Q: The target is a ketosteroid isomerase-related protein from Actinoplanes, possibly one domain of it.

Target sequence: MTDTRELIERFNAAWQRGDLATLSELLDEDVVYCPNAWDGPARTAHGRNAVIAVFAEQIGPTRTEQISHSPTERVGSGVTGQGSAGDSDAEEGGFGEGPVLGDVFASGERAVCEWQWQPAGDGTVLRGVDVYRVRDGRIVAKDVYGKITAPPPR

Starting minibinder, 87 residues: SRRRKVRKVVAILNDDGELEHIVLWFEDDSPVKVVAAEDVEEAREIERDGEVILELRLREEDGERGLLRVRVDEDGNLVPVEDYEEL

Modelled complex:
Amino acid sequence: MTDTRELIERFNAAWQRGDLATLSELLDEDVVYCPNAWDGPARTAHGRNAVIAVFAEQIGPTRTEQISHSPTERVGSGVTGQGSAGDSDAEEGGFGEGPVLGDVFASGERAVCEWQWQPAGDGTVLRGVDVYRVRDGRIVAKDVYGKITAPPPR
Amino acid sequence: SRRRKVRKVVAILNDDGELEHIVLWFEDDSPVKVVAAEDVEEAREIERDGEVILELRLREEDGERGLLRVRVDEDGNLVPVEDYEEL
Repeated sequence: MTDTRELIERFNAAWQRGDLATLSELLDEDVVYCPNAWDGPARTAHGRNAVIAVFAEQIGPTRTEQISHSPTERVGSGVTGQGSAGDSDAEEGGFGEGPVLGDVFASGERAVCEWQWQPAGDGTVLRGVDVYRVRDGRIVAKDVYGKITAPPPR
Repeated sequence: SRRRKVRKVVAILNDDGELEHIVLWFEDDSPVKVVAAEDVEEAREIERDGEVILELRLREEDGERGLLRVRVDEDGNLVPVEDYEEL
């Protein structure tokens, strides 16, 4: 369909502001989410409900916005360096410190987004890519590939 | 019945303002619970101490039931007022 890049950019913006309603709207009913295996036992989530549950866990309650019925306010929120973290509950939980999302690379019904993340305060950078499939203007698959930063033990 | 302290509740509404999902975070390490609108079997208002409390009977994915009690604050947020009660 039209804009795979635009769809993923909308998804990324919703992610950055903790907007579960928009995330849910952009997912297909039968979406499959394959998170990074490094987060413990990897759990492929099937279906919109299960995927939103995993997203809610990853975003966390502090960063998740309450859903507003003021659409003009929500439409105006873009991804900036500040996100929406400053106005809700920014003091607790290190708001807005999830992965930094790179440019979206799209071709047909496929897209890739690079990311970087510094979960520790020591300058360690984790990075990887998310691979997406899209159909009919909705995300049908999100597959996360985190880069291994150390050799596995022998 | 078992009770778990609720950390946060978020209602996801569709474009028409109708409930689509309820999302629950617990204070313990329990997984996040997402309940679709069709699994909200009953909703009723209860008045306690001059405050209106919304009581929701939720059907869980394993067929079990739970009671969620929230109030709605001035901004429209759902605020848990009691522990989540597993039936």

Where do they meet?

A: The binder's strands lie against target helices bearing Leu20, Ile52, Ala56 and Pro61, and a loop that includes Gln66 and Ile67. Binder Trp25 reaches across the helical part, while Ile12 rests on target Leu20 and Ala21. All structures and outcomes here come from computer prediction, not laboratory measurement.

Q: Each step alters the current lead, the best binder so far. What does Val32Ile do to the starting design?

A: It ranks worse. Binder Val32, in a loop, sits against target Ala56 and Glu57, and its backbone hydrogen-bonds to Glu57. Isoleucine leaves no reliable binding pose, perhaps because there is little room for a larger side chain.

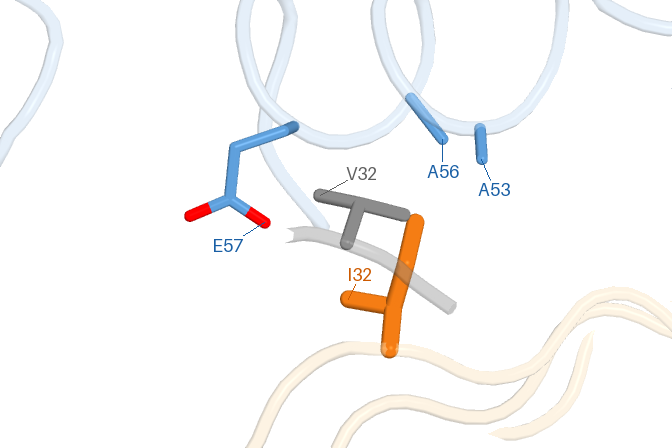
Val32Ile near target Ala53, Ala56 and Glu57, with the old side chain gray, the new one orange and target residues blue. Only one of the repeated predictions is pictured each time, with dashes for its possible hydrogen bonds; the text counts only contacts that most of the models share.

Q: What about Glu18Lys with Val52Glu?

A: The ranking hardly moves, so neither is kept. Binder positions 18, in a loop, and 52, on strand 6, make no consistent contact with the target before or after.

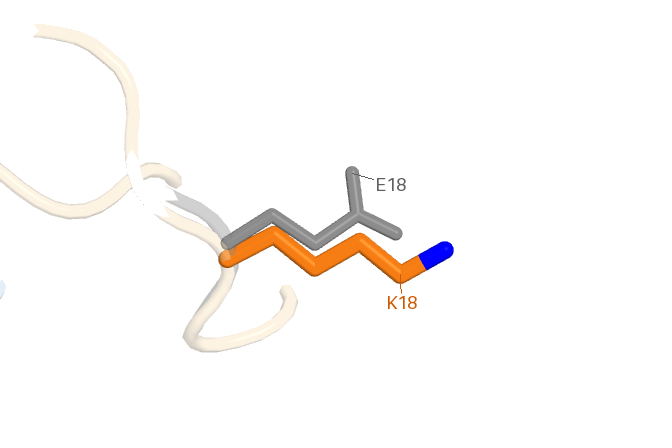
Glu18Lys, with no target residue near enough to draw.

Q: And Val32Leu with Ala36Leu?

A: The pair is predicted to weaken binding. It enlarges both the loop valine beside target Ala56 and a strand 4 alanine that grazes target Asn49, and the binder's placement becomes uncertain. Crowding is plausible, but either substitution could be responsible.

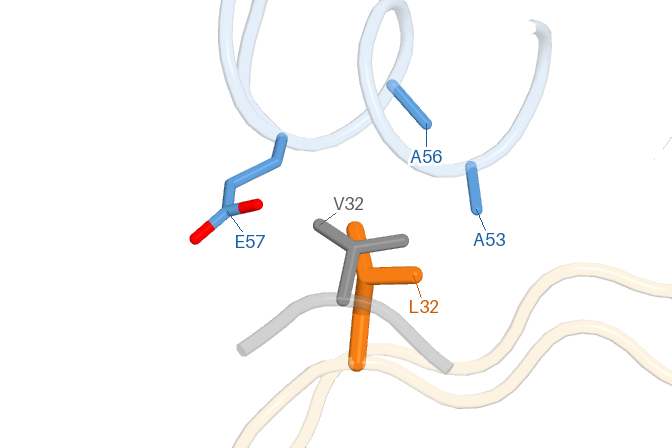
Val32Leu near target Ala53, Ala56 and Glu57.

Q: How does Trp25Glu fare?

A: It ranks far worse. From strand 3, the tryptophan contacts target Leu20, Ala56, Gly60, Pro61 and Thr64 and hydrogen-bonds to the Ala56 backbone. The variant has no dependable pose. A smaller, charged glutamate probably can neither cover this largely nonpolar patch nor donate that bond.

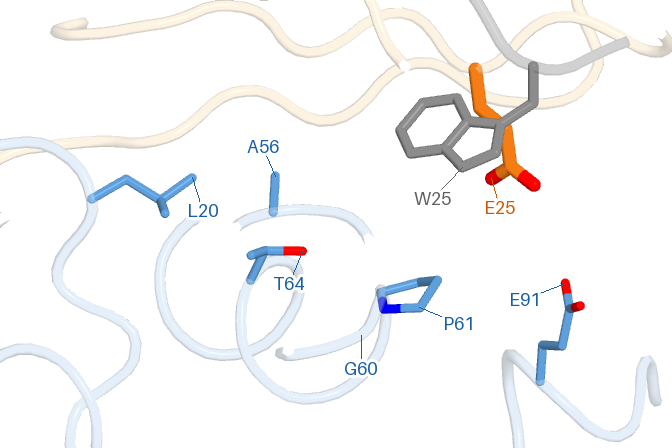
Trp25Glu among target Leu20, Ala56, Gly60, Pro61 and Thr64.

Q: What happens with Lys8Val?

A: It is predicted to impair binding severely. Binder Lys8, on strand 2, lies along target Pro61 and hydrogen-bonds to the backbone of Pro61 and Thr64. Valine lacks the reach and the amino group for this, which may explain why the variant cannot be placed with confidence.

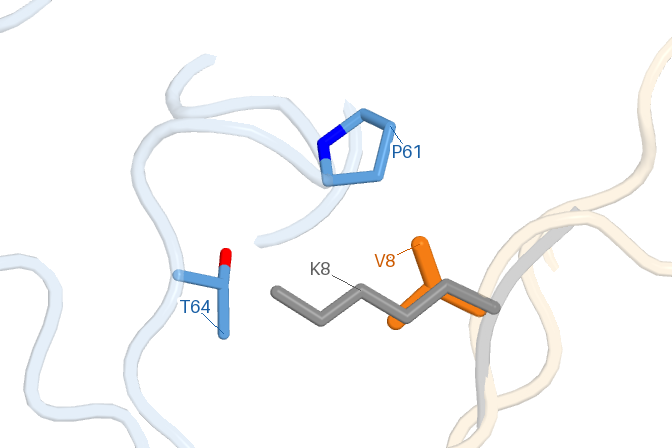
Lys8Val laid onto the earlier design's pose, near target Pro61 and Thr64.

Q: And Glu20Tyr together with Val23Leu?

A: That step ranks worse, with an uncertain pose. Both original residues sit on strand 3 and make only glancing contact, Glu20 with target Ser24 and Arg48, and Val23 with target Leu20 and Ala56. The added bulk may fit poorly, though the two effects cannot be separated.

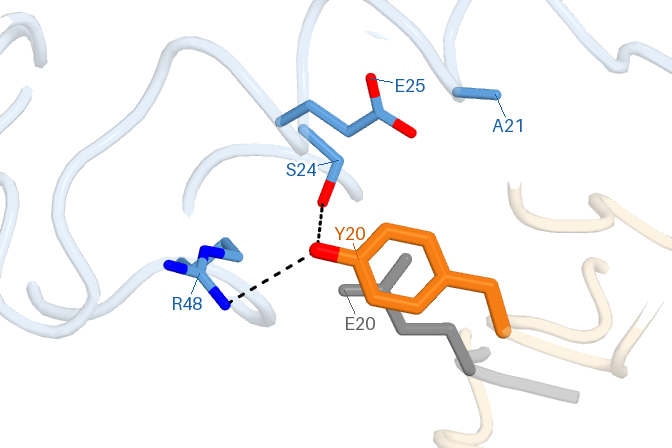
Glu20Tyr near target Ala21, Ser24, Glu25 and Arg48.

Q: What does Val32Thr do?

A: Predicted binding is about the same. Threonine, close to valine in shape, keeps the contact and backbone bond with target Glu57 and adds another hydrogen bond to it, but no longer rests on Ala56. Gain and loss may cancel, and valine stays.

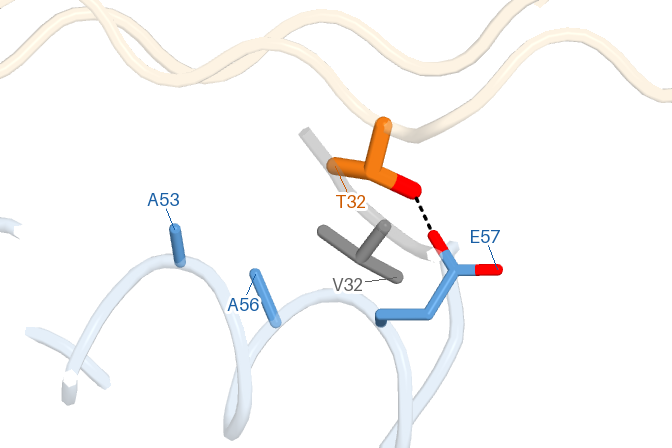
Val32Thr beside target Ala53, Ala56 and Glu57.

Q: And Ala11Leu?

A: It ranks level with the starting design, which remains the current lead. On strand 2, alanine skims target Gln66 and Ile67, and leucine skims only Ile67, so the larger side chain apparently adds little.

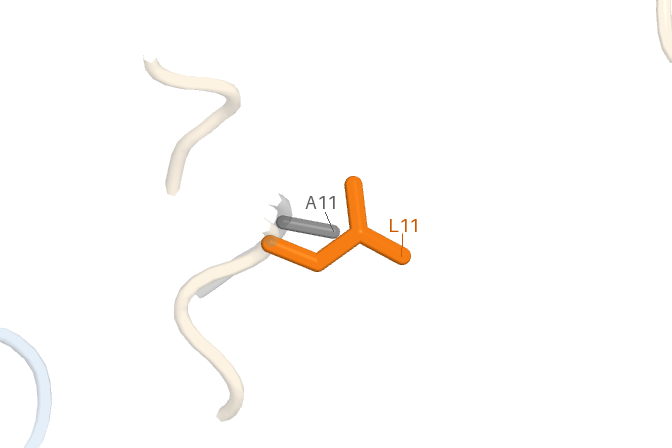
Ala11Leu, with no target residue within drawing range.

Q: What comes of His21Met?

A: It is predicted to strengthen binding greatly and becomes the current lead. The strand 3 histidine hydrogen-bonds to target Asn49, whereas methionine settles against target Ile52. Binder Val32 also gains contact with target Ala53. A flexible, nonpolar side chain covering isoleucine seems to be worth more here than the polar bond.

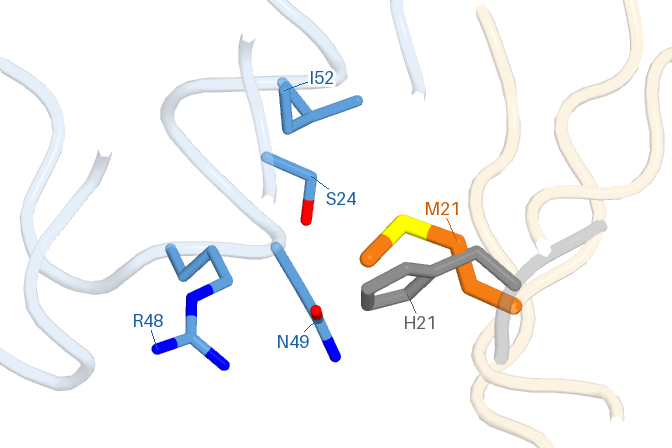
His21Met near target Ser24, Arg48, Asn49 and Ile52.

Q: With Met21 in place, what about Pro31Glu and Leu78Met?

A: Together they rank worse and are dropped. Binder loop position 31 loses its faint contact with target Glu57, while position 78, on strand 8, still just brushes target Gln66. Binder Arg7 gains a hydrogen bond to target Thr62, and binder Asn77 meets target Ile67, but binder Val32 loses both its Ala53 contact and its backbone bond to Glu57. Removing proline may loosen that loop, although neither substitution is tested alone.

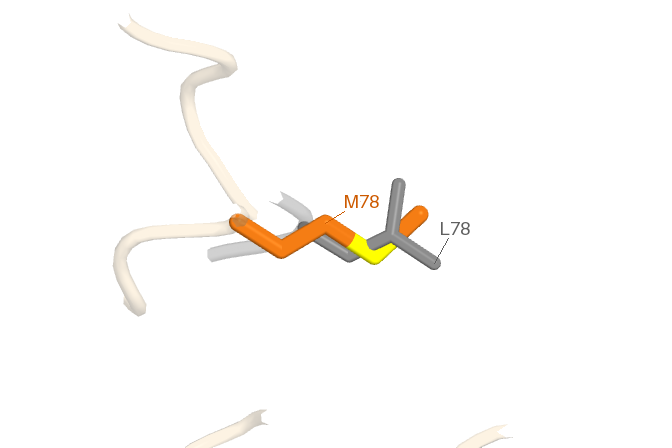
Leu78Met, with no target residue close enough to show.

Q: And Lys8Val combined with Val9Ala?

A: This ranks far worse. Binder Val8 still touches target Pro61, but lysine's hydrogen bonds and its contact with target Gln66 are gone. Its strand neighbor at position 9 stops grazing Gln66. Binder Val23 and Asn77 also lose their contacts with target Leu20 and Gln66, respectively. Given the earlier result for Lys8Val alone, losing lysine is the likely main cause.

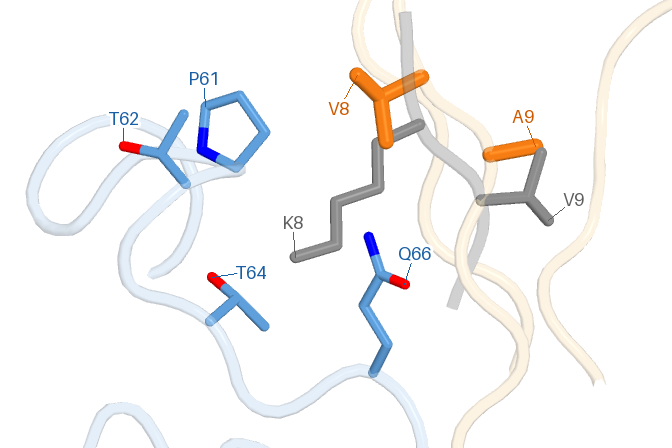
Lys8Val and Val9Ala near target Pro61, Thr62, Thr64 and Gln66.

Q: How do Leu13Pro and Glu20Asp fare?

A: They are predicted to improve binding, and both join the current lead. On strand 2, Leu13 has no stable contact, while proline lightly touches target Ala21 and Ile67. Binder Glu20 by now has a hydrogen bond to target Ser24 and a salt bridge with Arg48, but the shorter aspartate scarcely reaches either. The binder shifts, and its Lys8 loses contact with target Gln66. These contacts do not explain the gain.

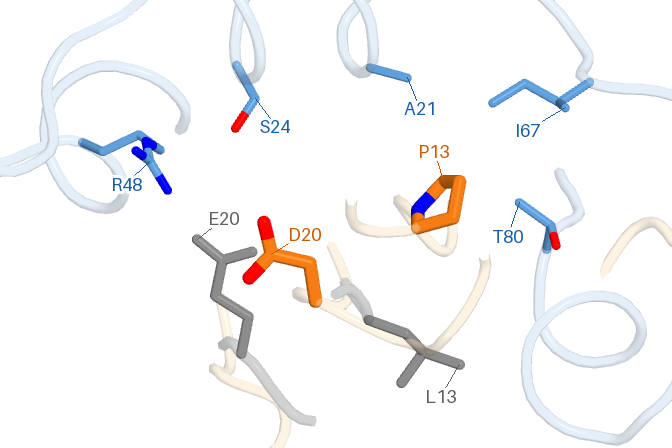
Glu20Asp and Leu13Pro near target Ala21, Ser24, Arg48 and Ile67.

Q: What about Asn77Tyr?

A: It ranks better and is carried forward. The strand 8 asparagine rests only on target Gln66, whereas tyrosine spans Gln66, Ile67 and Ser68. As the pose adjusts, binder Arg7 hydrogen-bonds to target Thr62, binder Lys8 regains Gln66, and the backbone of binder Asp75 bonds to target Ser68. The broad ring plausibly helps seat the binder along this loop.

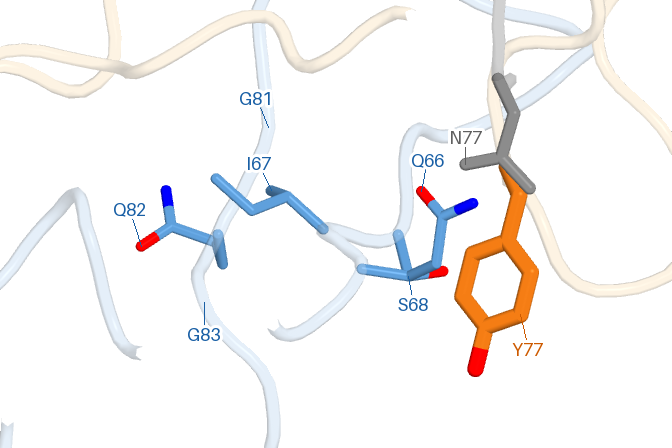
Asn77Tyr beside target Gln66, Ile67 and Ser68.

Q: And Val32Lys with Glu45Met?

A: They are predicted to weaken binding sharply, and no trustworthy pose emerges. Binder Glu45, on strand 5, only skirts target Val75, while Val32 nestles against target Ala56 and Glu57. A long lysine there is the likelier culprit, given the other enlargements at 32, but this step cannot establish that.

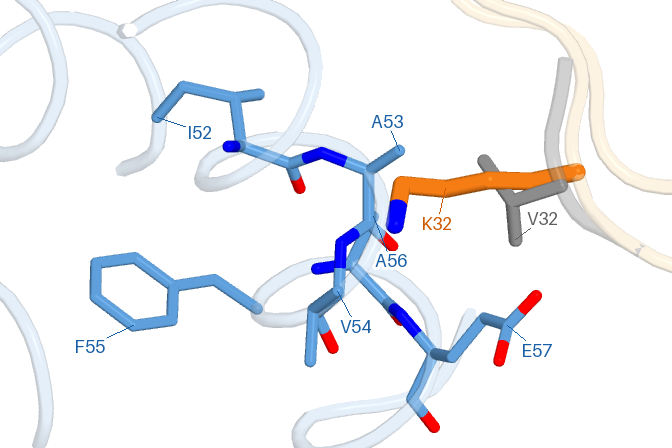
Val32Lys laid onto the earlier design's pose, near target residues Ile52 through Glu57.

Q: What does Glu18Lys do alone?

A: It leaves the ranking essentially unchanged and is not kept. The loop glutamate has no lasting contact, and lysine makes only marginal contact with target Val79 and Thr80.

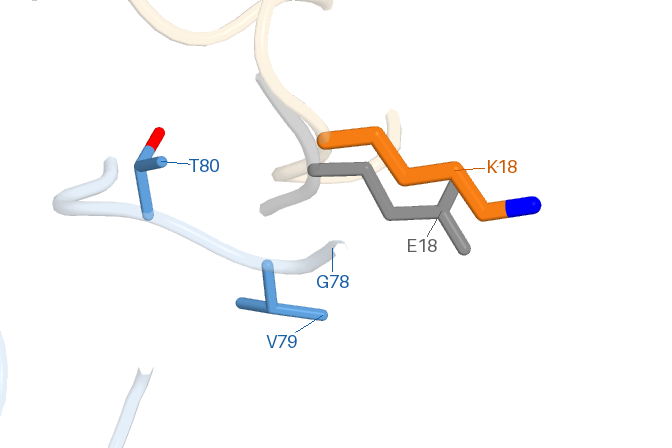
Glu18Lys near target Gly78, Val79 and Thr80.

Q: Which design is best overall?

A: The one carrying Leu13Pro, Glu20Asp, His21Met and Asn77Tyr. It ranks far better than the start, and its interface is predicted with confidence.

Final sequence: SRRRKVRKVVAIPNDDGELDMIVLWFEDDSPVKVVAAEDVEEAREIERDGEVILELRLREEDGERGLLRVRVDEDGYLVPVEDYEEL

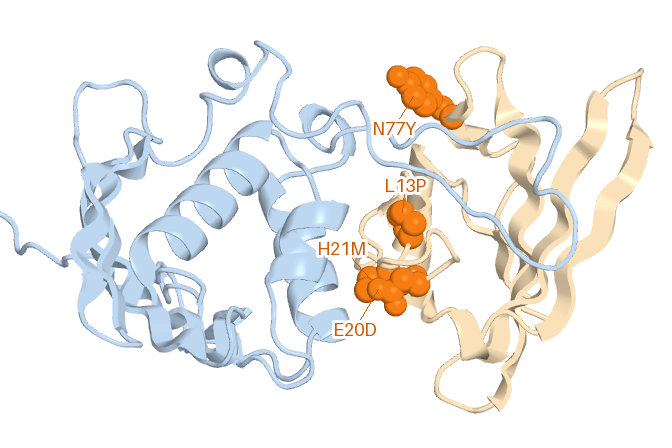
The final complex, with the target pale blue, the binder pale orange and side chains that differ from the start as orange spheres.

Q: What does this target want from a binder?

A: The predictions favor nonpolar cover for the target's helices: a large aromatic tryptophan at binder position 25 and a flexible methionine at 21, supported by Ile12, Val23 and Val34. They also favor lysine at 8, donating hydrogen bonds to the target backbone, and tyrosine at 77, lying along the target loop from Gln66 to Ser68. Pro13 and Asp20 are favored as a pair, for unclear reasons.

Binder position 32 appears to need a small, branched side chain such as valine or threonine. The predictions argue against enlarging it, shortening Lys8 to valine or replacing Trp25 with an acidic residue, and they show little benefit from the substitutions tried at peripheral binder positions 11, 18 and 52.